Engineer: The target is a bacterial HTH araC/xylS-type domain-containing protein.

Target sequence: MDGIAIGTDVVGEGKGAGRHPDSKLDGQAPTPTSGLPQARLQRVTQHIQSNLHRGLPLAELSAVVNMSPYHFARLFKRSTSVPPHRFVVRQRIDAAATLLTDPEWSIQAIAKAVGFRRASHFTNTFRRITGATPSVYRNRRRGK

Starting minibinder: QPSEEEIERRILVYAAQLLRILRSARDGDGRKALAEVRRTLRSPDFRRLRRDAQRRPRARRAFRRFKRRLRRAIRRVQ

Here is the predicted structure of the unmutated complex.
């Protein structure tokens, strides 16, 4: 399972997880320690995944969910355990890893598609996150 | 009008998204993954990409390769 968005509690445990109709006592806002609501998190995550080929400045991401950049960054980190810029880099590397399973797509084309201008930066970032260069990673997956 | 290079990059971004969904379905319920893939393929943005790719020779070839790879991944889930 992903370590993202799941706290120390198991979802669907059931015990003590009553409804919270008493938001009148809370009155004025959702709990301030909550991360992004699920729908907003899904929307910005989908936006990131669909636009990896280009820059994704913080102001653009926060606008997707109608928040100021500072407020968004704080709540996003609460939901995902990483700040937005690190999440974007991880999404780019994950997408590249998926594409490396197909030998017809060149490593240079993959790097550009997932938003790297320079092949060396892509190679170094990919190795730092996955433990292998893109070429070694591809060869392991193909079994040739 | 998007460049042919941009169309090709967007094809790869969609390929990454859809192949990831289908790969993770191998450990779970394939019906949910297939529904999500179907929803993406019917989206207005994807339909626009498909039309744009048909108009350019390299992009058309890239799109054909993408479809073949995607069909192969779908078969492994079904």
């Amino acid at each position: 399972m992903d370590g993202i968005a799941i706290g120390t509690d198991v979802v669907g445990e059931g015990k003590g997880a009553g409804r919270h109709p008493d938001s009148k006592l809370d009155g004025q806002a959702p709990t301030p320690t909550s991360g992004l609501p699920q729908a907003r998190l899904q929307r910005v995550t989908q936006h990131i995944q669909s636009n990896l080929h280009r820059g994704l400045p913080l102001a653009e991401l926060s606008a997707v969910v109608n928040m100021s950049p500072y407020h968004f960054a704080r709540l996003f980190k609460r939901s995902t355990s990483v700040p937005p810029h690190r999440f974007v880099v991880r999404q780019r590397i994950d997408a590249a890893a998926t594409l490396l399973t197909d030998p017809e797509w060149s490593i240079q084309a993959i790097a550009k598609a997932v938003g790297f201008r320079r092949a060396s930066h892509f190679t170094n970032t990919f190795r730092r996150i996955t433990g292998a260069t893109p070429s070694v990673y591809r060869n392991r997956r193909r079994g040739k | 009008q998007p460049s042919e290079e941009e169309i090709e990059r967007r094809i790869l971004v969609y390929a990454a998204q859809l192949l990831r969904i289908l790969r993770s379905a191998r450990d779970g319920d394939g019906r949910k993954a297939l529904a999500e893939v179907r929803r993406t393929l019917r989206s207005p943005d994807f339909r626009r990409l498909r039309r744009d790719a048909q108009r350019r020779p390299r992009a058309r070839r890239a799109f054909r390769r993408f479809k073949r790879r995607l069909r192969r991944a779908i078969r492994r889930v079904q």

Analyst: All structures and binding effects here are computed, not measured.

Engineer: Might the binder's R20N mutant be expected to bind more poorly?

Analyst: No, binding should be similar. R20, in helix 1, only grazes target Q49, Q91, D94 and T98. Asparagine just brushes T98 and the pose shifts, but there seems to be little to lose. The starting design remains the baseline.

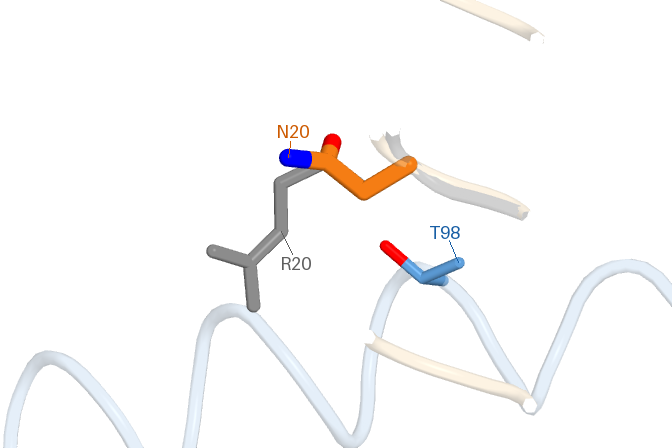
R20N near target T98, with the old binder laid onto the new pose, the old side chain gray, the new one orange and target residues blue. These views use one predicted model apiece and draw its polar contacts as dashes; only those that persist from model to model count as bonds in the text.

Engineer: Does L12D with A16W compromise recognition of the target?

Analyst: Yes, severely, in the prediction. In helix 1, L12 lies against target L99, W105, A109 and A113, and A16 against A95 and L99. The mutant has no reliable docking arrangement. A charge on that greasy surface or a bulky ring in alanine's space could each be responsible.

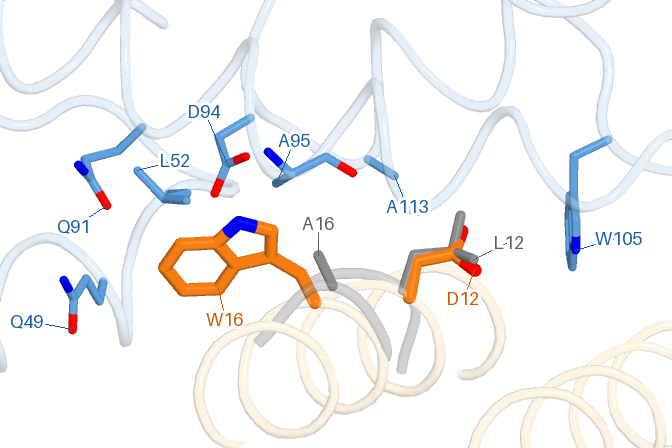
A16W and L12D with target Q49, L52, Q91, D94, A95, W105 and A113.

Engineer: Would V13Q be considered an affinity-maturing change?

Analyst: No, predicted affinity erodes sharply. Binder V13 rests on target S50 and H53, whereas glutamine meets H53 and A113. The pose shifts and, despite new contacts elsewhere, binder R9 loses target A113 and binder A16 loses A95. A compact, nonpolar side chain probably seats helix 1 better.

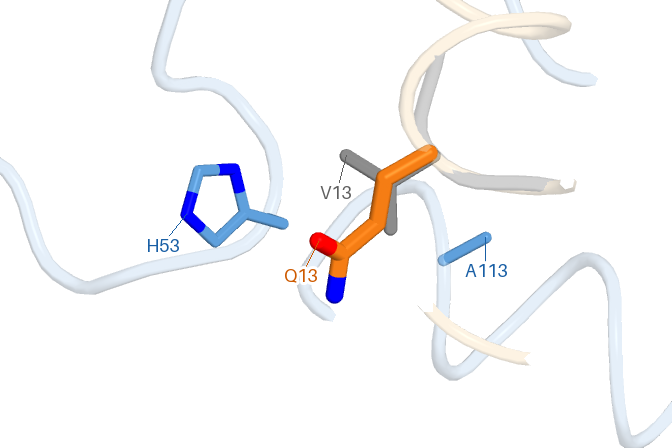
V13Q with target H53 and A113, the old binder laid onto the new pose.

Engineer: In what direction, if any, would L12R with R20M move binding?

Analyst: Steeply downward in the model, with no dependable pose. Neither swap is tested alone, but position 20 tolerates asparagine, and both mutants that put a charge at 12 fare badly. I suspect arginine suits the hydrophobic patch around target L99 and W105 poorly.

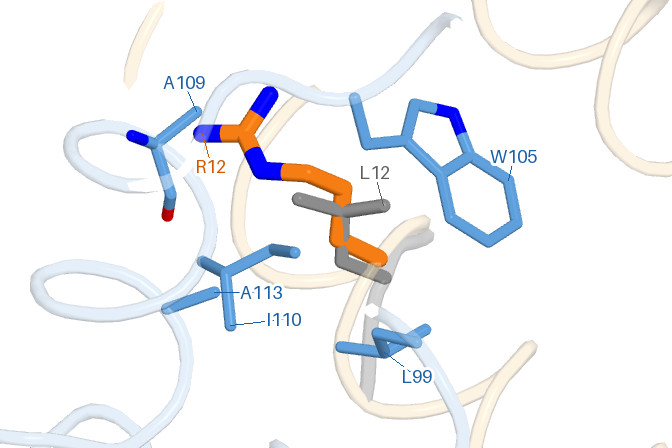
L12R laid onto the earlier pose, with target L99, W105, A109, I110 and A113.

Engineer: Would A15Y with Q17W make the binder better?

Analyst: Probably, yes, by the predictions. Binder A15 touches target W105, while tyrosine reaches L99 and hydrogen-bonds to D102. Binder Q17 hydrogen-bonds to target S50 and the Q49 backbone; tryptophan gives up those bonds to lie across Q46, Q49 and S50. Binder V13, Y14 and R20 also gain contacts, though L12 loses target A109. The rings plausibly cover more surface, but I can't divide the credit. This mutant becomes the baseline.

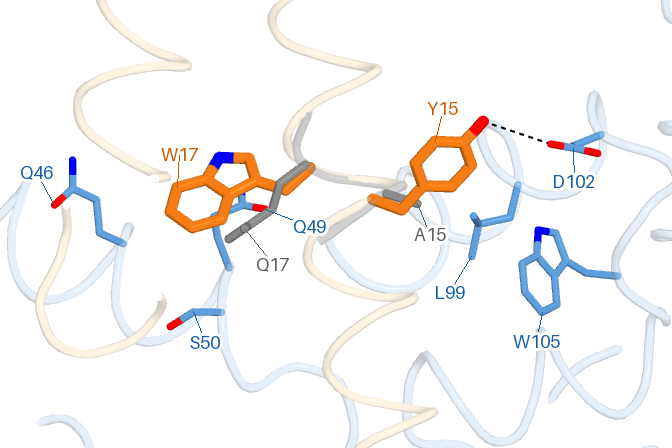
Q17W and A15Y with target Q46, Q49, S50, L99, D102 and W105.

Engineer: Might the A16D mutant be expected to bind more poorly?

Analyst: Yes, far poorer binding is expected, and no convincing complex emerges. Alanine's methyl group nestles against target A95 and L99. Aspartate is larger and would presumably have to shed water from its charge to fit there.

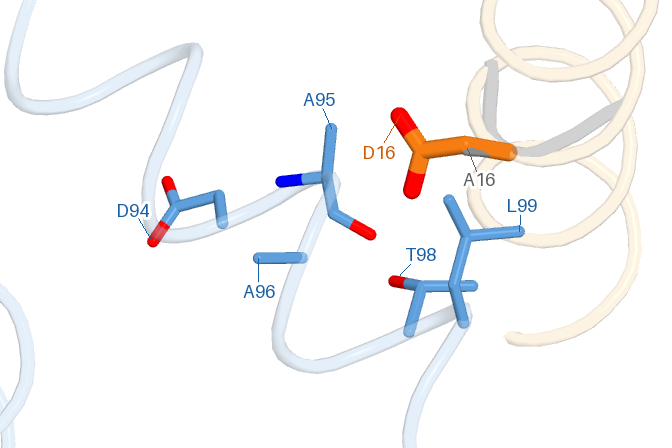
A16D laid onto the earlier pose, with target D94, A95, A96, T98 and L99.

Engineer: Does R9Y compromise recognition?

Analyst: No, predicted recognition is unaffected. The pose shifts, but tyrosine leans on target K112 and A113 just as arginine does, so the positive charge at this helix 1 position appears dispensable. The baseline stays.

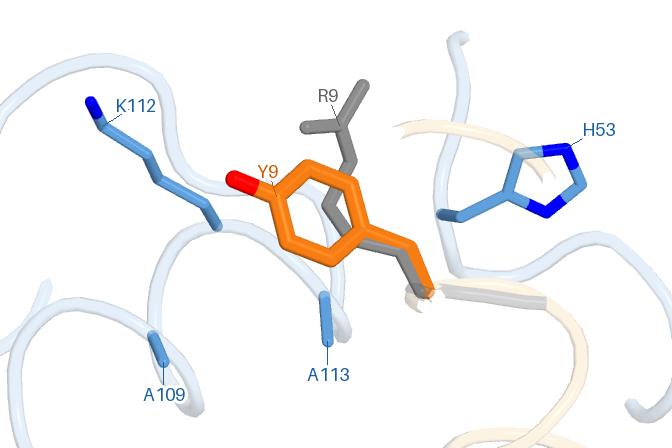
R9Y with target H53, A109, K112 and A113, the old binder laid onto the new pose.

Engineer: Would R9Q with R69M count as affinity maturation?

Analyst: No, computed affinity stays flat. Glutamine keeps target A113 but loses K112. In helix 4, methionine forfeits R69's salt bridge to target D102 and finds no lasting contact. The pose shifts and binder R65 pairs with D102 instead, which may compensate.

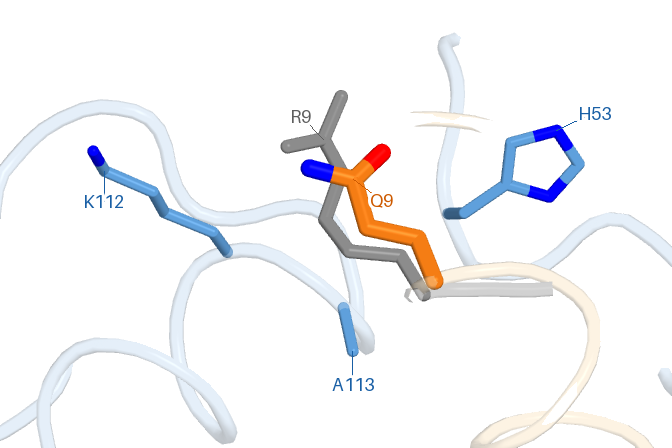
R9Q with target H53, K112 and A113, the old binder laid onto the new pose.

Engineer: Which way, if any, would R9L with D45T move binding?

Analyst: Neither way; it stays put in the model. Leucine preserves the packing against target K112 and A113, and position 45, in helix 3, skims target S50 with either side chain. Binder E5 gains a salt bridge to K112, without evident benefit.

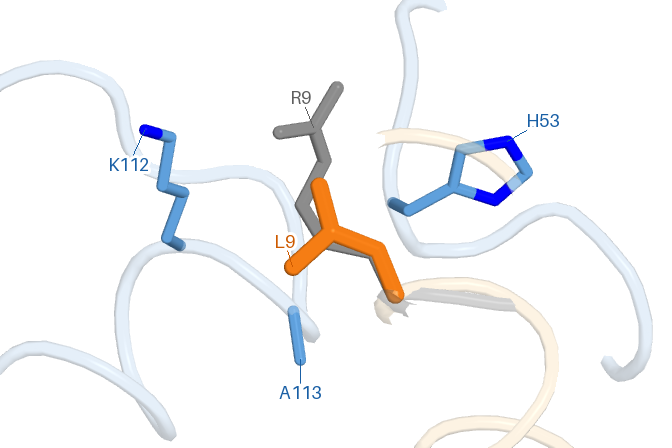
R9L with target H53, K112 and A113, the old binder laid onto the new pose.

Engineer: Would A16M make the binder better?

Analyst: Probably not; it looks far worse, with no trustworthy pose predicted. Methionine is hydrophobic, like target A95 and L99, so charge cannot be the whole problem at 16. Taken with aspartate and the tryptophan-containing mutant, it suggests there is room only for something very small.

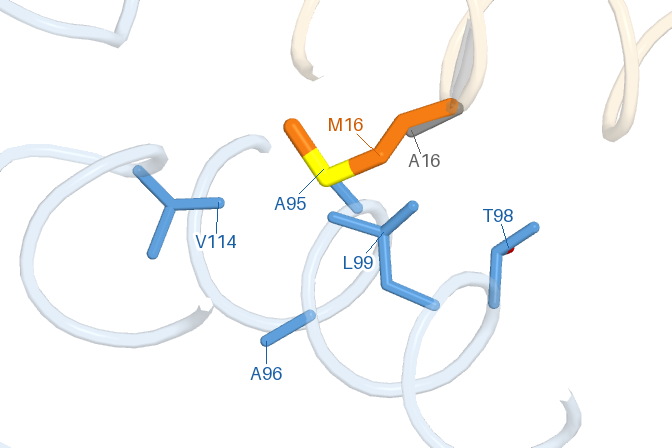
A16M laid onto the earlier pose, with target A95, A96, T98, L99 and V114.

Engineer: Might V13H with Y15H be expected to weaken binding?

Analyst: Yes, much weaker binding is expected, with no well-defined pose. Binder V13 now fits against target S50, L52 and H53, where histidine, like glutamine, may be too large and polar. At 15, the shorter ring might miss tyrosine's hydrogen bond to target D102. Either swap could contribute.

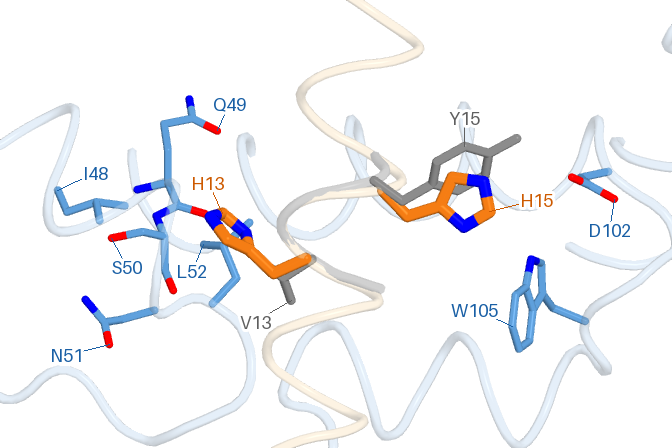
V13H and Y15H laid onto the earlier pose, with target I48, Q49, S50, N51, L52, D102 and W105.

Engineer: Does R65H compromise recognition?

Analyst: No, predicted recognition improves. In helix 4, R65 forms a salt bridge with target E104. Histidine instead hydrogen-bonds to D102 and packs against D102, E104 and W105, while binder Y15 also settles against D102. A compact polar ring fitted to this target loop seems worth more than a flexible charge pair. R65H joins the baseline.

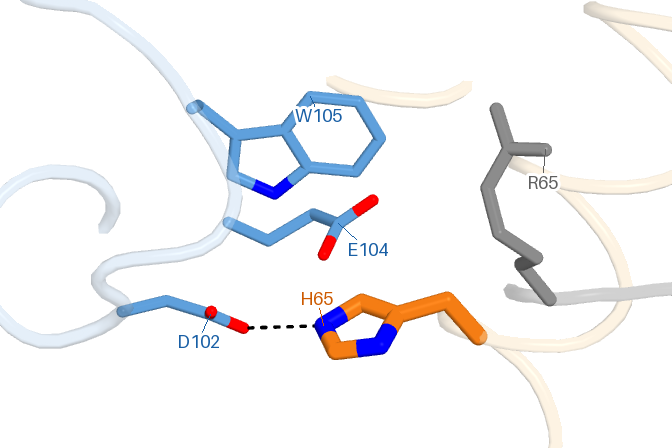
R65H with target D102, E104 and W105.

Engineer: Would R9A with R58K mature affinity?

Analyst: No, modelled affinity is level. Alanine touches target H53 and A113, leaving K112, which pairs with binder E5. Binder Y15 loses its contact with target W105 at no apparent net cost. Position 58, in helix 4, has no persistent target contact either way.

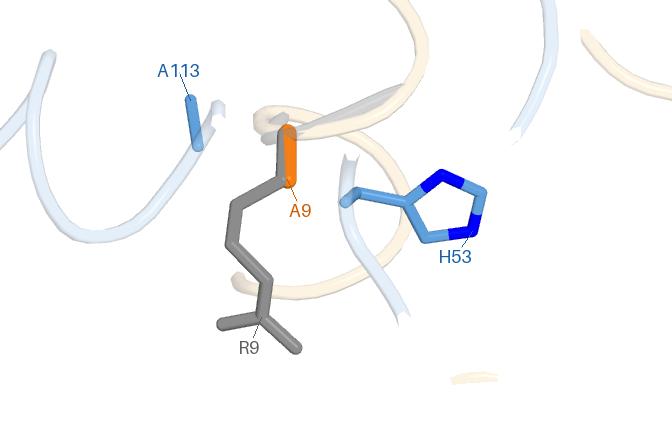
R9A with target H53 and A113, the old binder laid onto the new pose.

Engineer: In what direction would W17N with R61S move binding, if at all?

Analyst: Far downward, by the prediction. Asparagine touches target Q49 and hydrogen-bonds to its backbone, but loses tryptophan's coverage of Q46 and S50. The pose shifts, parting binder Y14 from target S50 and binder R20 from T98. Position 61, in helix 4, has no stable target contact before or after, so the lost ring is the likelier cause, though it isn't tested alone.

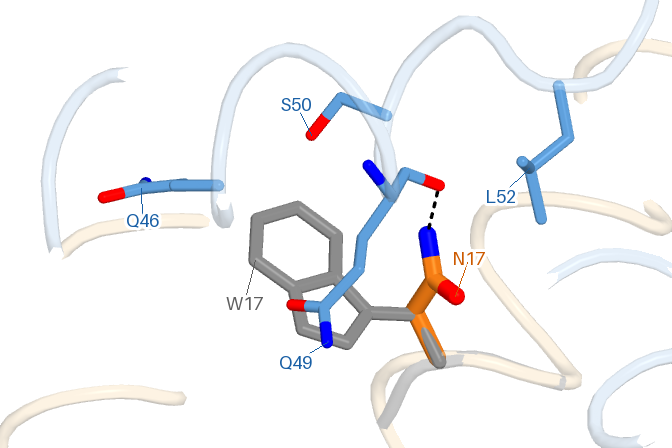
W17N with target Q46, Q49, S50 and L52.

Engineer: Would R9A with Q78A improve the binder?

Analyst: Probably not; predicted binding looks unchanged. Alanine at 9 again meets target H53 and A113, with binder E5 bridging to K112. Position 78, the binder's C-terminus, engages the target with neither side chain.

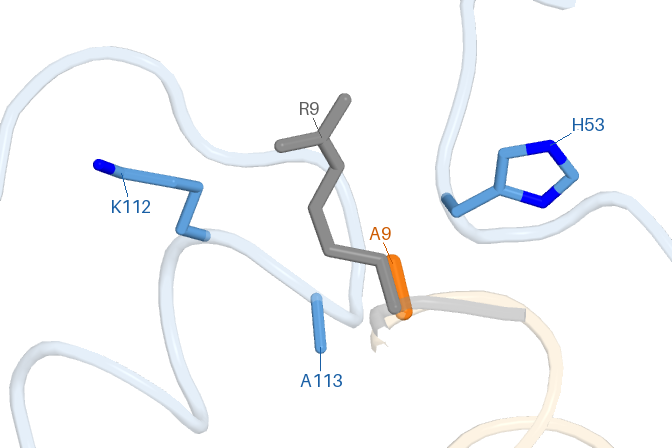
R9A with target H53, K112 and A113.

Engineer: Might the R64E mutant be expected to bind more poorly?

Analyst: No, binding should be much the same. Although it neighbors binder H65 in helix 4, position 64 makes no sustained target contact, which probably explains why reversing its charge matters so little.

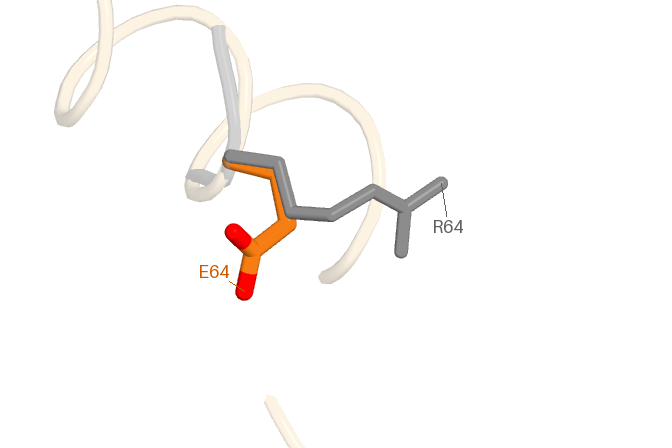
R64E, with no target residue close enough to be drawn.

Engineer: Does R9A with R42G compromise recognition?

Analyst: No, computed recognition holds, although the pose shifts. Alanine at 9 again trades target K112 for H53, and binder E5 picks up K112. Binder position 42, in helix 2, has no regular target contact. Glycine can destabilize a helix, but no penalty shows here.

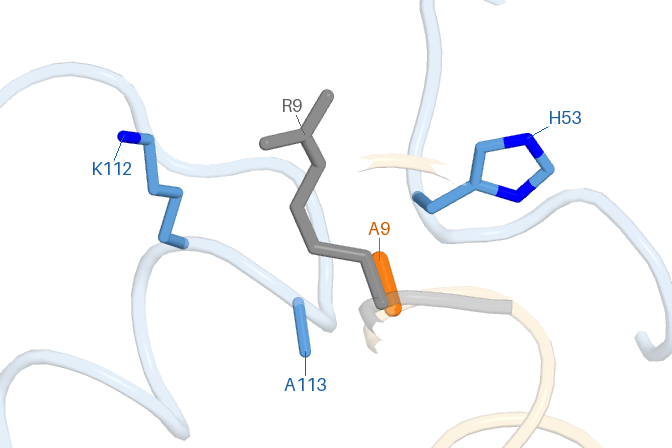
R9A with target H53, K112 and A113.

Engineer: Would D45E be an affinity-maturing swap?

Analyst: No, predicted affinity stays flat. In this baseline, binder D45 has no consistent target contact. The longer glutamate just reaches target S50, apparently too lightly to matter.

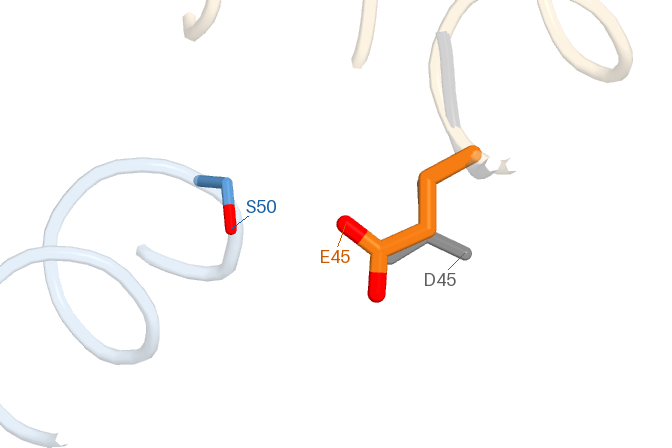
D45E with target S50.

Engineer: Which way, if any, would R38A with R48E move binding?

Analyst: It stays put in the model. Binder positions 38 and 48, in helices 2 and 3, make no lasting target contact before or after. Binder Y14 slips off target S50, with no noticeable cost, and the baseline stands.

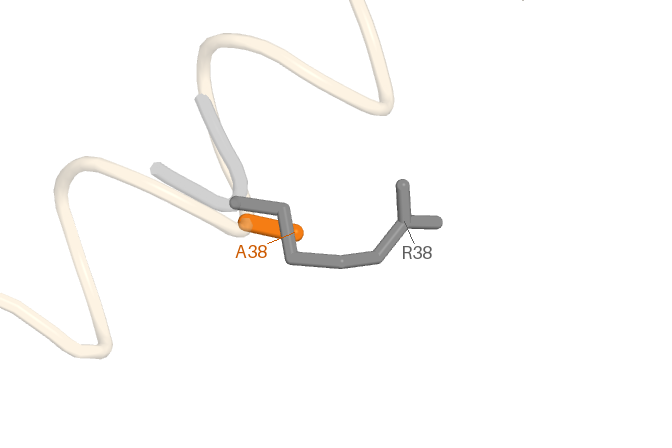
R38A, with no target residue close enough to be drawn.

Engineer: Which design comes out best overall?

Analyst: The one carrying A15Y, Q17W and R65H. It is predicted to bind far better than the start, with a confidently modelled interface.

Final sequence: QPSEEEIERRILVYYAWLLRILRSARDGDGRKALAEVRRTLRSPDFRRLRRDAQRRPRARRAFRHFKRRLRRAIRRVQ

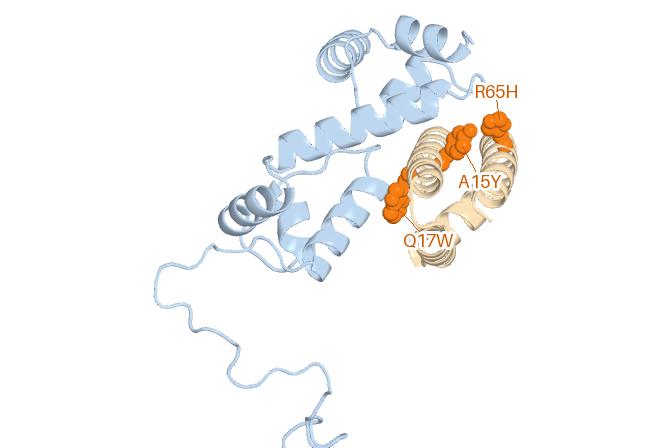
The whole final complex, with the target pale blue, the binder pale orange and side chains that differ from the start as orange spheres.

Engineer: What does this target want from a binder?

Analyst: The predictions favor a close-fitting nonpolar core on helix 1: leucine at 12 against target L99, W105 and A113, compact valine at 13 against S50, L52 and H53, and tiny alanine at 16 against A95, T98 and L99. They favor aromatic rings beside that core, with tyrosine at 15 hydrogen-bonding to target D102 and tryptophan at 17 covering Q46, Q49 and S50. From helix 4, histidine at 65 suits the target loop bearing D102, E104 and W105.

Binder position 9 accepts varied side chains, and the swaps tried away from the interface bring no predicted gain. The predictions argue against anything larger than alanine at 16 or long and polar at 13 and, less directly because those swaps come in pairs, against a charge at 12 or losing the ring at 17.